# Side-chain recognition between a nanobody and a PPOX class oxidoreductase

The target was a PPOX class F420-dependent oxidoreductase from a Chloroflexota bacterium.

Target sequence: MAFENLQAQQFMNLITFRKSGVEVRTPVWFVQDGTSLYVMTGKDAGKIKRIRNNPSIVVEPSDRAGKTLGVAVTANAQVISDPAVATHANALLNQKYGFMKRMFDLIALLNGGLKNRAYVVITPA

Starting nanobody (VHH): EVQLVESGGGLVQAGGSLRLSCVASGITDPNAILAWYRQPPGNERDWVATIFGEKTFYADSVKGRFTVSRDNAKNTLYLQMNSLEPEDTATYYCWDFRNEIWGQGTLVTVSS

Predicted starting complex, target first:
Amino acid sequence: MAFENLQAQQFMNLITFRKSGVEVRTPVWFVQDGTSLYVMTGKDAGKIKRIRNNPSIVVEPSDRAGKTLGVAVTANAQVISDPAVATHANALLNQKYGFMKRMFDLIALLNGGLKNRAYVVITPA
Amino acid sequence: EVQLVESGGGLVQAGGSLRLSCVASGITDPNAILAWYRQPPGNERDWVATIFGEKTFYADSVKGRFTVSRDNAKNTLYLQMNSLEPEDTATYYCWDFRNEIWGQGTLVTVSS
Repeated sequence: MAFENLQAQQFMNLITFRKSGVEVRTPVWFVQDGTSLYVMTGKDAGKIKRIRNNPSIVVEPSDRAGKTLGVAVTANAQVISDPAVATHANALLNQKYGFMKRMFDLIALLNGGLKNRAYVVITPA
Repeated sequence: EVQLVESGGGLVQAGGSLRLSCVASGITDPNAILAWYRQPPGNERDWVATIFGEKTFYADSVKGRFTVSRDNAKNTLYLQMNSLEPEDTATYYCWDFRNEIWGQGTLVTVSS
């Protein structure tokens, strides 16, 4: 079963890499859909640039602050450009995070931020 | 080198069926996000269907009539088009979201 290390978790560290090889750890929301994970983030977030440069990434369970809670797994990430897949990812994140996600989206809408949102899909290596 | 080549277009009468193929040379990732688009004469390209792994997504105008599928062993994307209508007349393109490349297109003409 893909990503068993993330079962029952609200957060994961998404570990991406600079060109230099230096890792950058970012705690994120995620949702699993079969063998895939979806993450939402800002279009201009550094993790987006790093993923485009190096799609080999690492995921591990974390708390909200990024404290590691379990084993890490190497995976592949790609930025979702397809509106249908992005809409699907958003719907699943709405289901997992419920009211908190709806409030986050409302705040983002009021700040013009929904159009600045991007999604990443993560698949097994 | 990554290359997309569409085929299978032609002339068909309304109510008929046609199966399009897109050979996606160099795109071996079974998790590639691949799509069909179409461009009616004198209009912009419109999204038709997307496949991502085992997941499929369709524009409302083609739901229930069109089926997208992929044969990973042959690196080929398919579009099965049933119950064709004159408004389905268009040049059909396949698209790869990772490499941001189009194929050359294949013309489908549906006569009334």

The site on the target ran from strand residue Q78 through a loop (I80, S81, D82) into a helix bearing P83, A84, V85 and H88. Beside it lay strand residues D33, Y38, V121 and T123. Numbering is sequential along each chain rather than by an antibody scheme, and residues below are the binder's unless assigned to the target.

All structures and binding outcomes here were computed by a model, not measured. Each variant was compared with its parent, the best design up to that point.

## 1. F52V

F52 in CDR2 lay against target Y38, V85, V121 and T123. With valine there, predicted binding was much weaker. The complex could not be modelled reliably, perhaps because valine was too short to fill this largely nonpolar patch.

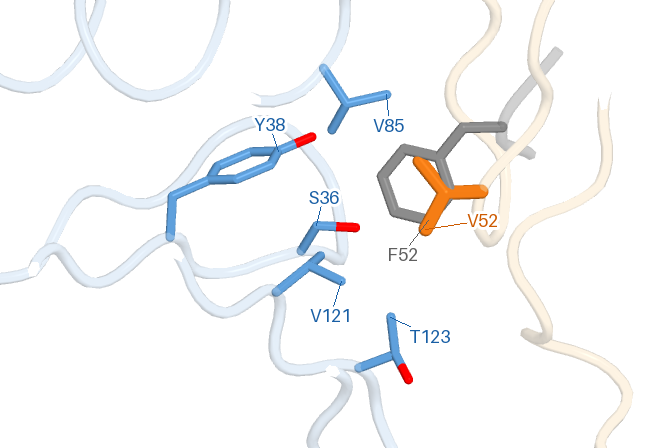
F52V, with the old side chain gray, the new one orange, and target residues including Y38, V85 and V121 blue. In every panel, a dashed line is a polar contact in that particular model; the text goes by what most predictions agree on, which may be fewer bonds.

## 2. R98Y

R98 in CDR3 only grazed target P55 and Q78. The tyrosine variant scored far below the parent and had no dependable placement. Such light contacts did not explain the loss.

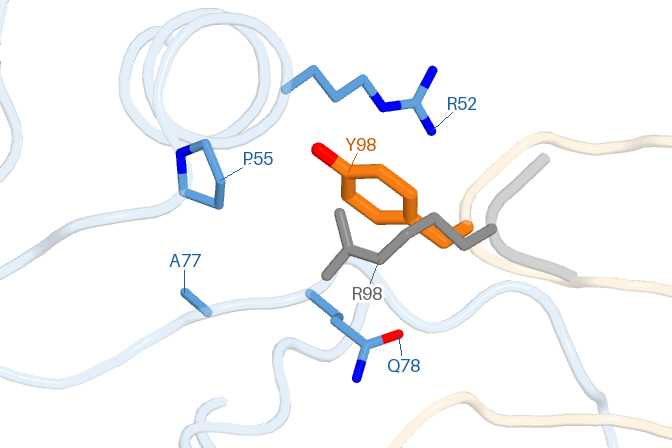
R98Y beside target R52, P55 and Q78.

## 3. F97W

F97 in CDR3 rested on target S81 and D82. Tryptophan brought a large predicted gain, and this variant became the parent. W97 kept both contacts, reached target P83 and hydrogen-bonded to target D82, while R98 gained a hydrogen bond to target Q78. The indole probably helped by offering more surface and a donor that phenylalanine lacks.

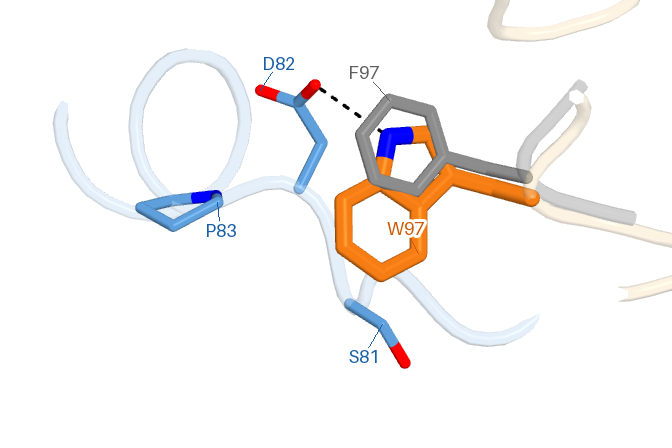
F97W with target S81, D82 and P83.

## 4. N31L, W97N and R98E

N31 in CDR1 touched target T123 and made a backbone hydrogen bond to target Q78. W97 covered target S81 to P83, and R98 bonded to target Q78. The variant scored above the parent, and all three replacements were carried forward.

L31 preserved the old contacts, whereas E98 merely brushed target Q78. N97 lay against target S81 and hydrogen-bonded to target Q78 and the backbone of V79, S81 and D82. Elsewhere, W95 settled against target S81 and D82, E100 bonded to target S81, and K55 lost its packing against target D33 but kept their salt bridge. A small amide may suit the loop's exposed backbone, although no replacement could be credited individually.

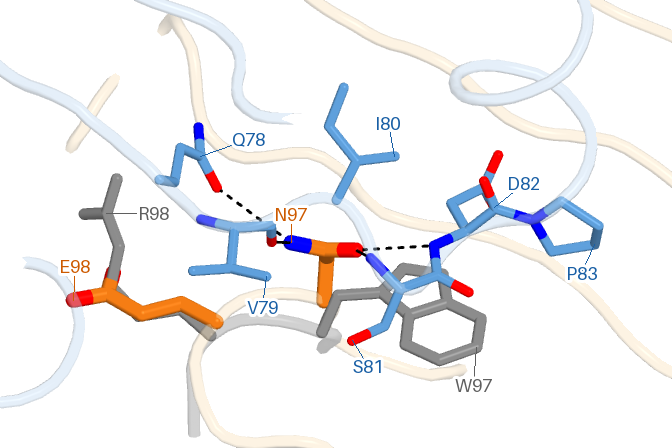
W97N and R98E along target Q78 to P83.

## 5. L31I, T50Y and F52W

L31 met target Q78 and T123, T50 in CDR2 hydrogen-bonded to target D82, and F52 occupied the nonpolar patch. Together the replacements were computed to be highly unfavorable. No credible complex emerged, possibly because two enlarged side chains crowded the interface.

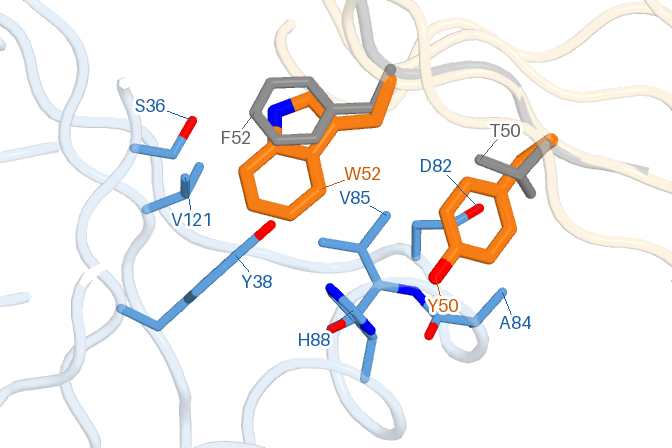
F52W and T50Y superposed on the parent's pose, near target Y38, D82 and V85.

## 6. L31I, I33V and K55T

In CDR1, L31 contacted target Q78 and T123, and I33 lay against target Q78, D82 and V85. K55 in CDR2 paired with target D33. Predicted binding fell steeply, leaving the binding mode uncertain. Reduced packing and the missing positive charge could both have contributed.

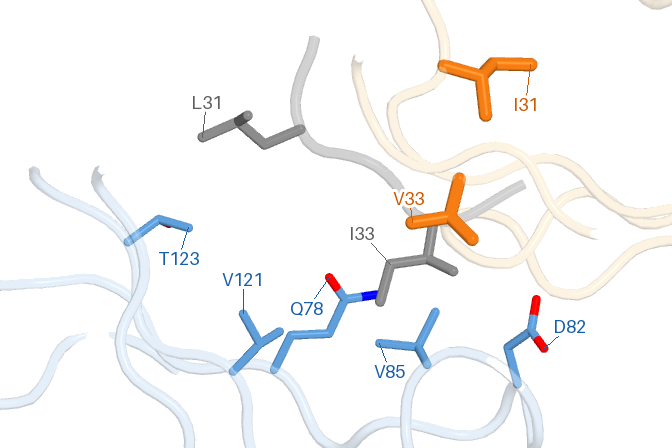
I33V and L31I with target Q78, V85 and T123.

## 7. I33K, T50S and E98P

I33 and T50 both touched target D82, while E98 skimmed target Q78. This combination scored far below the parent and could not be placed with confidence. A charge in isoleucine's packed position, a lost threonine methyl or proline's backbone constraint might each have been costly.

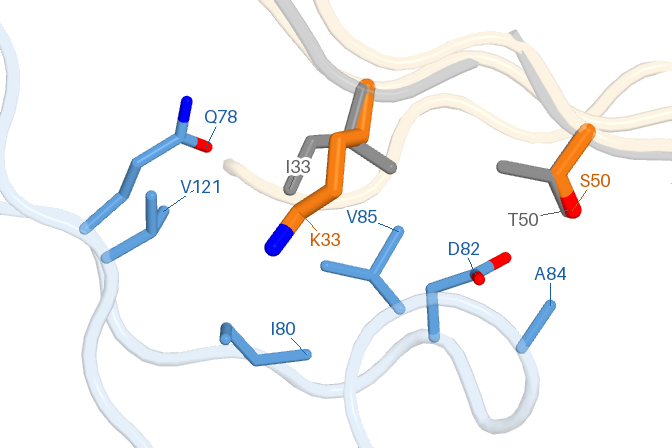
I33K and T50S overlaid on the parent's pose, by target I80, D82 and V85.

## 8. W95N, N97R and E98K

In CDR3, W95 lay against target S81 and D82, N97 bonded along the target backbone, and E98 grazed target Q78. The result was a large predicted loss. N95 made no lasting contact, R97 bonded only to the backbone of target S81, and K98 leaned on target Q78. I33 lost target Q78 and E100 lost target S81, although K55 regained packing against target D33. The thinner network around the loop was the likely cause.

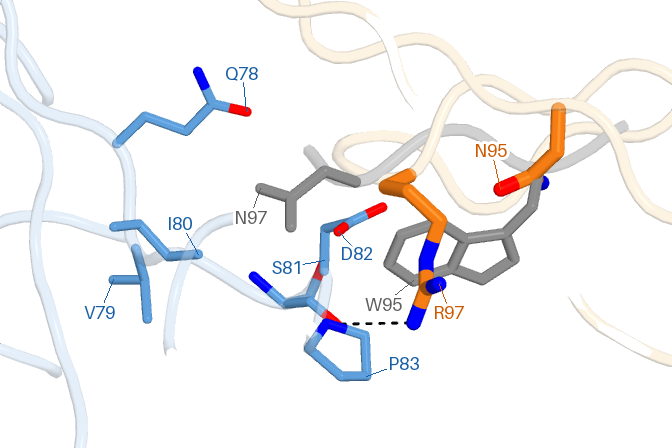
N97R and W95N along target Q78 to P83.

## 9. I33Q, F57H and E98L

I33 touched target Q78, D82 and V85, F57 in CDR2 covered target A84 and H88, and E98 was peripheral. Predicted binding was far weaker, with no trustworthy geometry. More polar residues at 33 and 57 may have matched the helix face poorly.

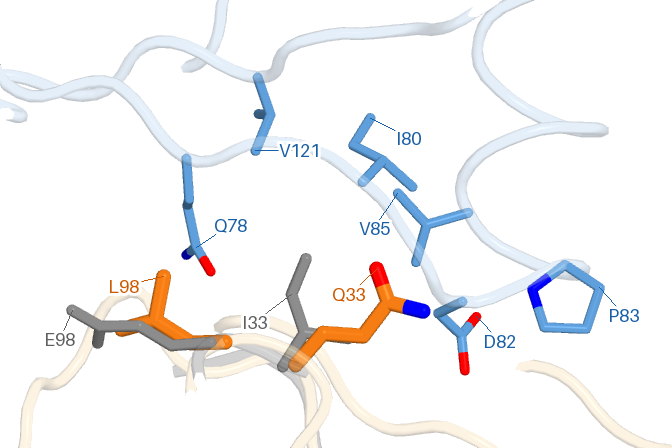
I33Q and E98L mapped onto the parent's pose, near target Q78, D82 and V85.

## 10. T50I

T50 both touched and hydrogen-bonded to target D82. Isoleucine was computed to be strongly unfavorable. The nanobody adopted a different pose, with I50 against target L109 and L110. Removing the hydroxyl probably left the target carboxylate facing hydrocarbon, disfavoring the original arrangement.

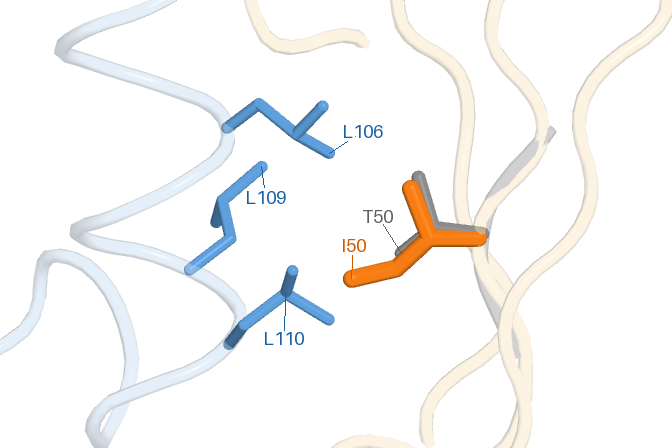
T50I near target L106, L109 and L110, with the parent laid onto the new pose.

## 11. E100D

E100 in CDR3 rested against target S81 and hydrogen-bonded to it. Aspartate left predicted binding essentially unchanged, and the parent was retained. The shorter D100 made no persistent contact, suggesting that this bond contributed little.

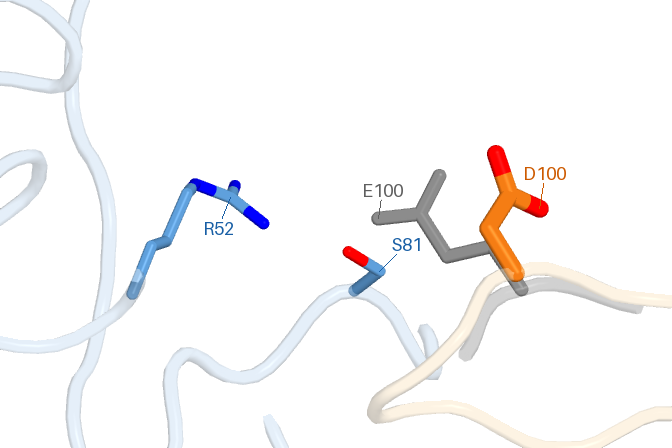
E100D beside target R52 and S81.

## 12. F52V, K55H and E100R

F52 filled the nonpolar patch, K55 paired with target D33, and E100 bonded to target S81. A large predicted loss followed, and no reliable complex was found. F52V, already damaging in the starting design, may have sufficed.

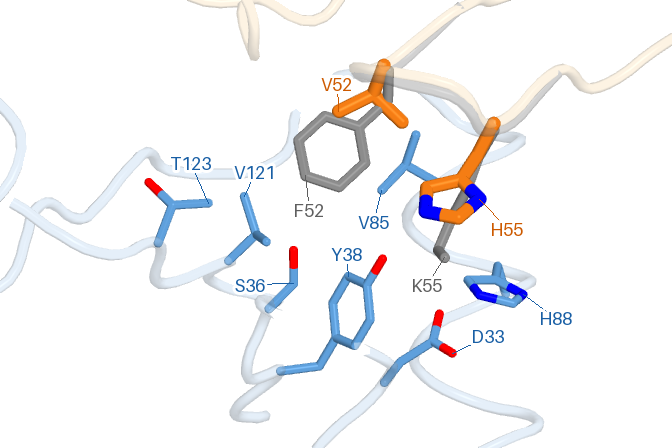
K55H and F52V superposed on the parent's pose, near target D33, Y38 and V85.

## 13. W95N

W95 lay over target S81 and D82. Asparagine alone scored below the parent. N95 had no stable contact, and E100 lost its packing against target S81. Since E100's contacts had seemed dispensable, the missing indole surface was the likelier cause. The steeper fall in variant 8 implied a further cost from N97R, E98K or both.

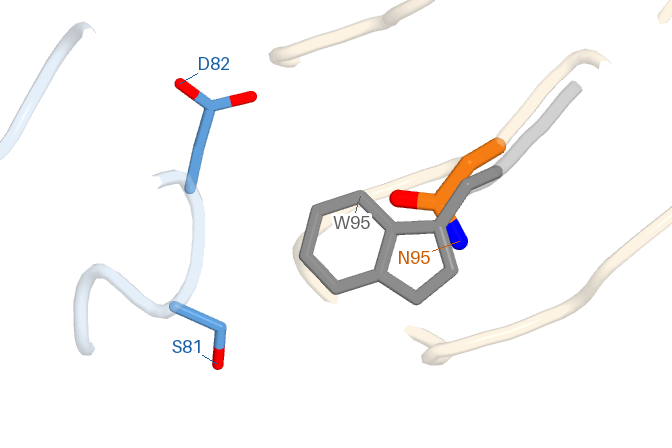
W95N with target S81 and D82.

## 14. I33Q, F57I and E98Q

I33 met target Q78, D82 and V85, F57 met target A84 and H88, and E98 brushed target Q78. The variant scored far lower than the parent, and its orientation was unresolved. It shared I33Q with variant 9, which cast suspicion on that replacement without isolating it.

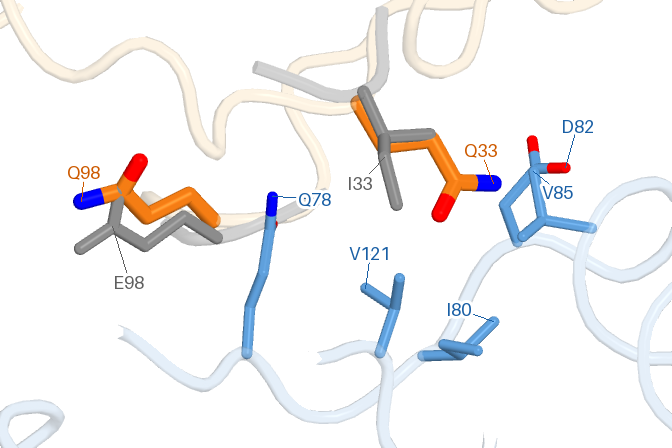
I33Q and E98Q overlaid on the parent's pose, by target Q78, D82 and V85.

## 15. F52L

F52 spanned target Y38, V85, V121 and T123. Predicted binding was weaker with leucine. L52 only skimmed target Y38, Q78, V85 and V121, although K55 gained packing against target D33 and a hydrogen bond to its backbone. As with valine, hydrophobicity seemed insufficient without the ring's reach and flat shape.

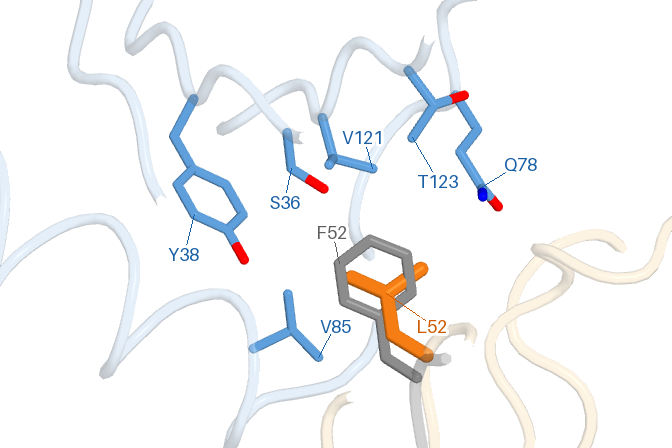
F52L among target Y38, V85, V121 and T123.

## 16. K55H

K55 formed a salt bridge with target D33. Histidine produced a large predicted loss. H55 still hydrogen-bonded to that aspartate, but the ion pair was gone, as was E100's packing against target S81. Histidine is shorter and mostly uncharged at neutral pH, so lysine's charge and reach probably mattered.

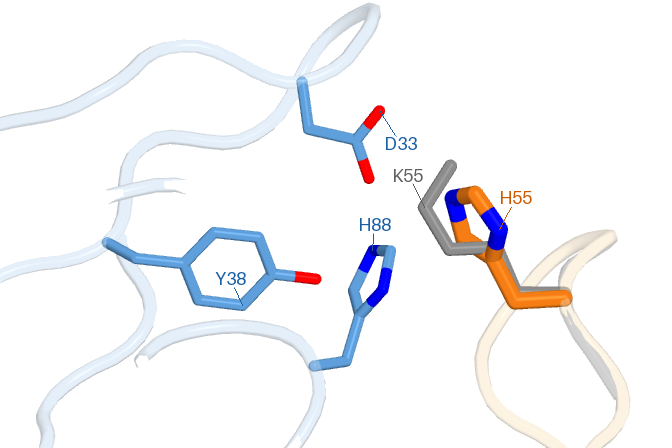
K55H beside target D33, Y38 and H88.

## 17. A32I, A35R and N97S

In CDR1, A32 had no regular target contact and A35 lightly touched target D82. N97 bonded to target Q78 and the nearby backbone. The set was computed to be very unfavorable and yielded no convincing complex. Added bulk at the alanines or serine's reduced bonding capacity could have been responsible.

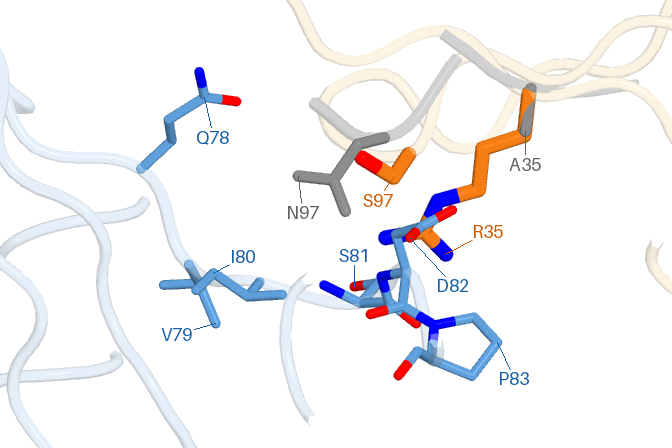
N97S and A35R mapped onto the parent's pose, along target Q78 to P83.

## 18. W95Y

W95 covered target S81 and D82. The tyrosine variant scored below the parent. Y95 scarcely reached target S81, and E100 lost hold of that serine, while N97 traded packing against it for another hydrogen bond. New contacts from framework W47 to target P83 and from E98's backbone to target Q78 apparently did not compensate for the smaller ring.

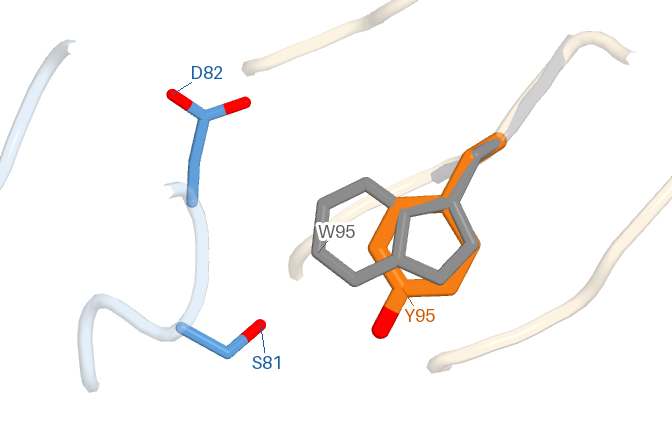
W95Y with target S81 and D82.

## The resulting design and what the site favored

Variant 4 was the best overall. It carried N31L, F97N and R98E relative to the starting nanobody, scored far above it, and had a confidently predicted interface.

Final sequence: EVQLVESGGGLVQAGGSLRLSCVASGITDPLAILAWYRQPPGNERDWVATIFGEKTFYADSVKGRFTVSRDNAKNTLYLQMNSLEPEDTATYYCWDNENEIWGQGTLVTVSS

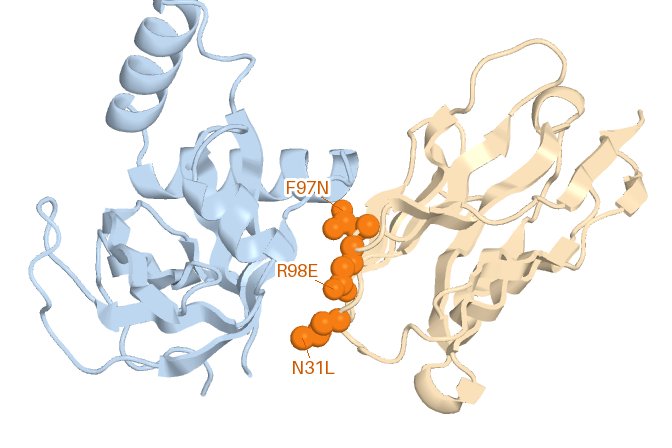
The final complex, with the target pale blue, the binder pale orange and side chains differing from the start as orange spheres.

The predictions favored three CDR2 features, each supported by single replacements: phenylalanine at 52 for target Y38, V85, V121 and T123, a long cation at 55 for target D33, and a small hydroxyl-bearing residue, threonine, at 50 for target D82. At the target loop they favored tryptophan at 95 and a hydrogen-bonding side chain at 97, where asparagine belonged to the best combination. L31, I33, W47 and F57 supplied surrounding packing, though their separate contributions were untested. Position 100 tolerated a shorter acid.

The predictions disfavored smaller side chains at 52 or 95, a hydrophobe at 50, loss of charge at 55 and, in the starting design, tyrosine at 98. Polar residues at 33 also looked risky, but only on the evidence of combined replacements.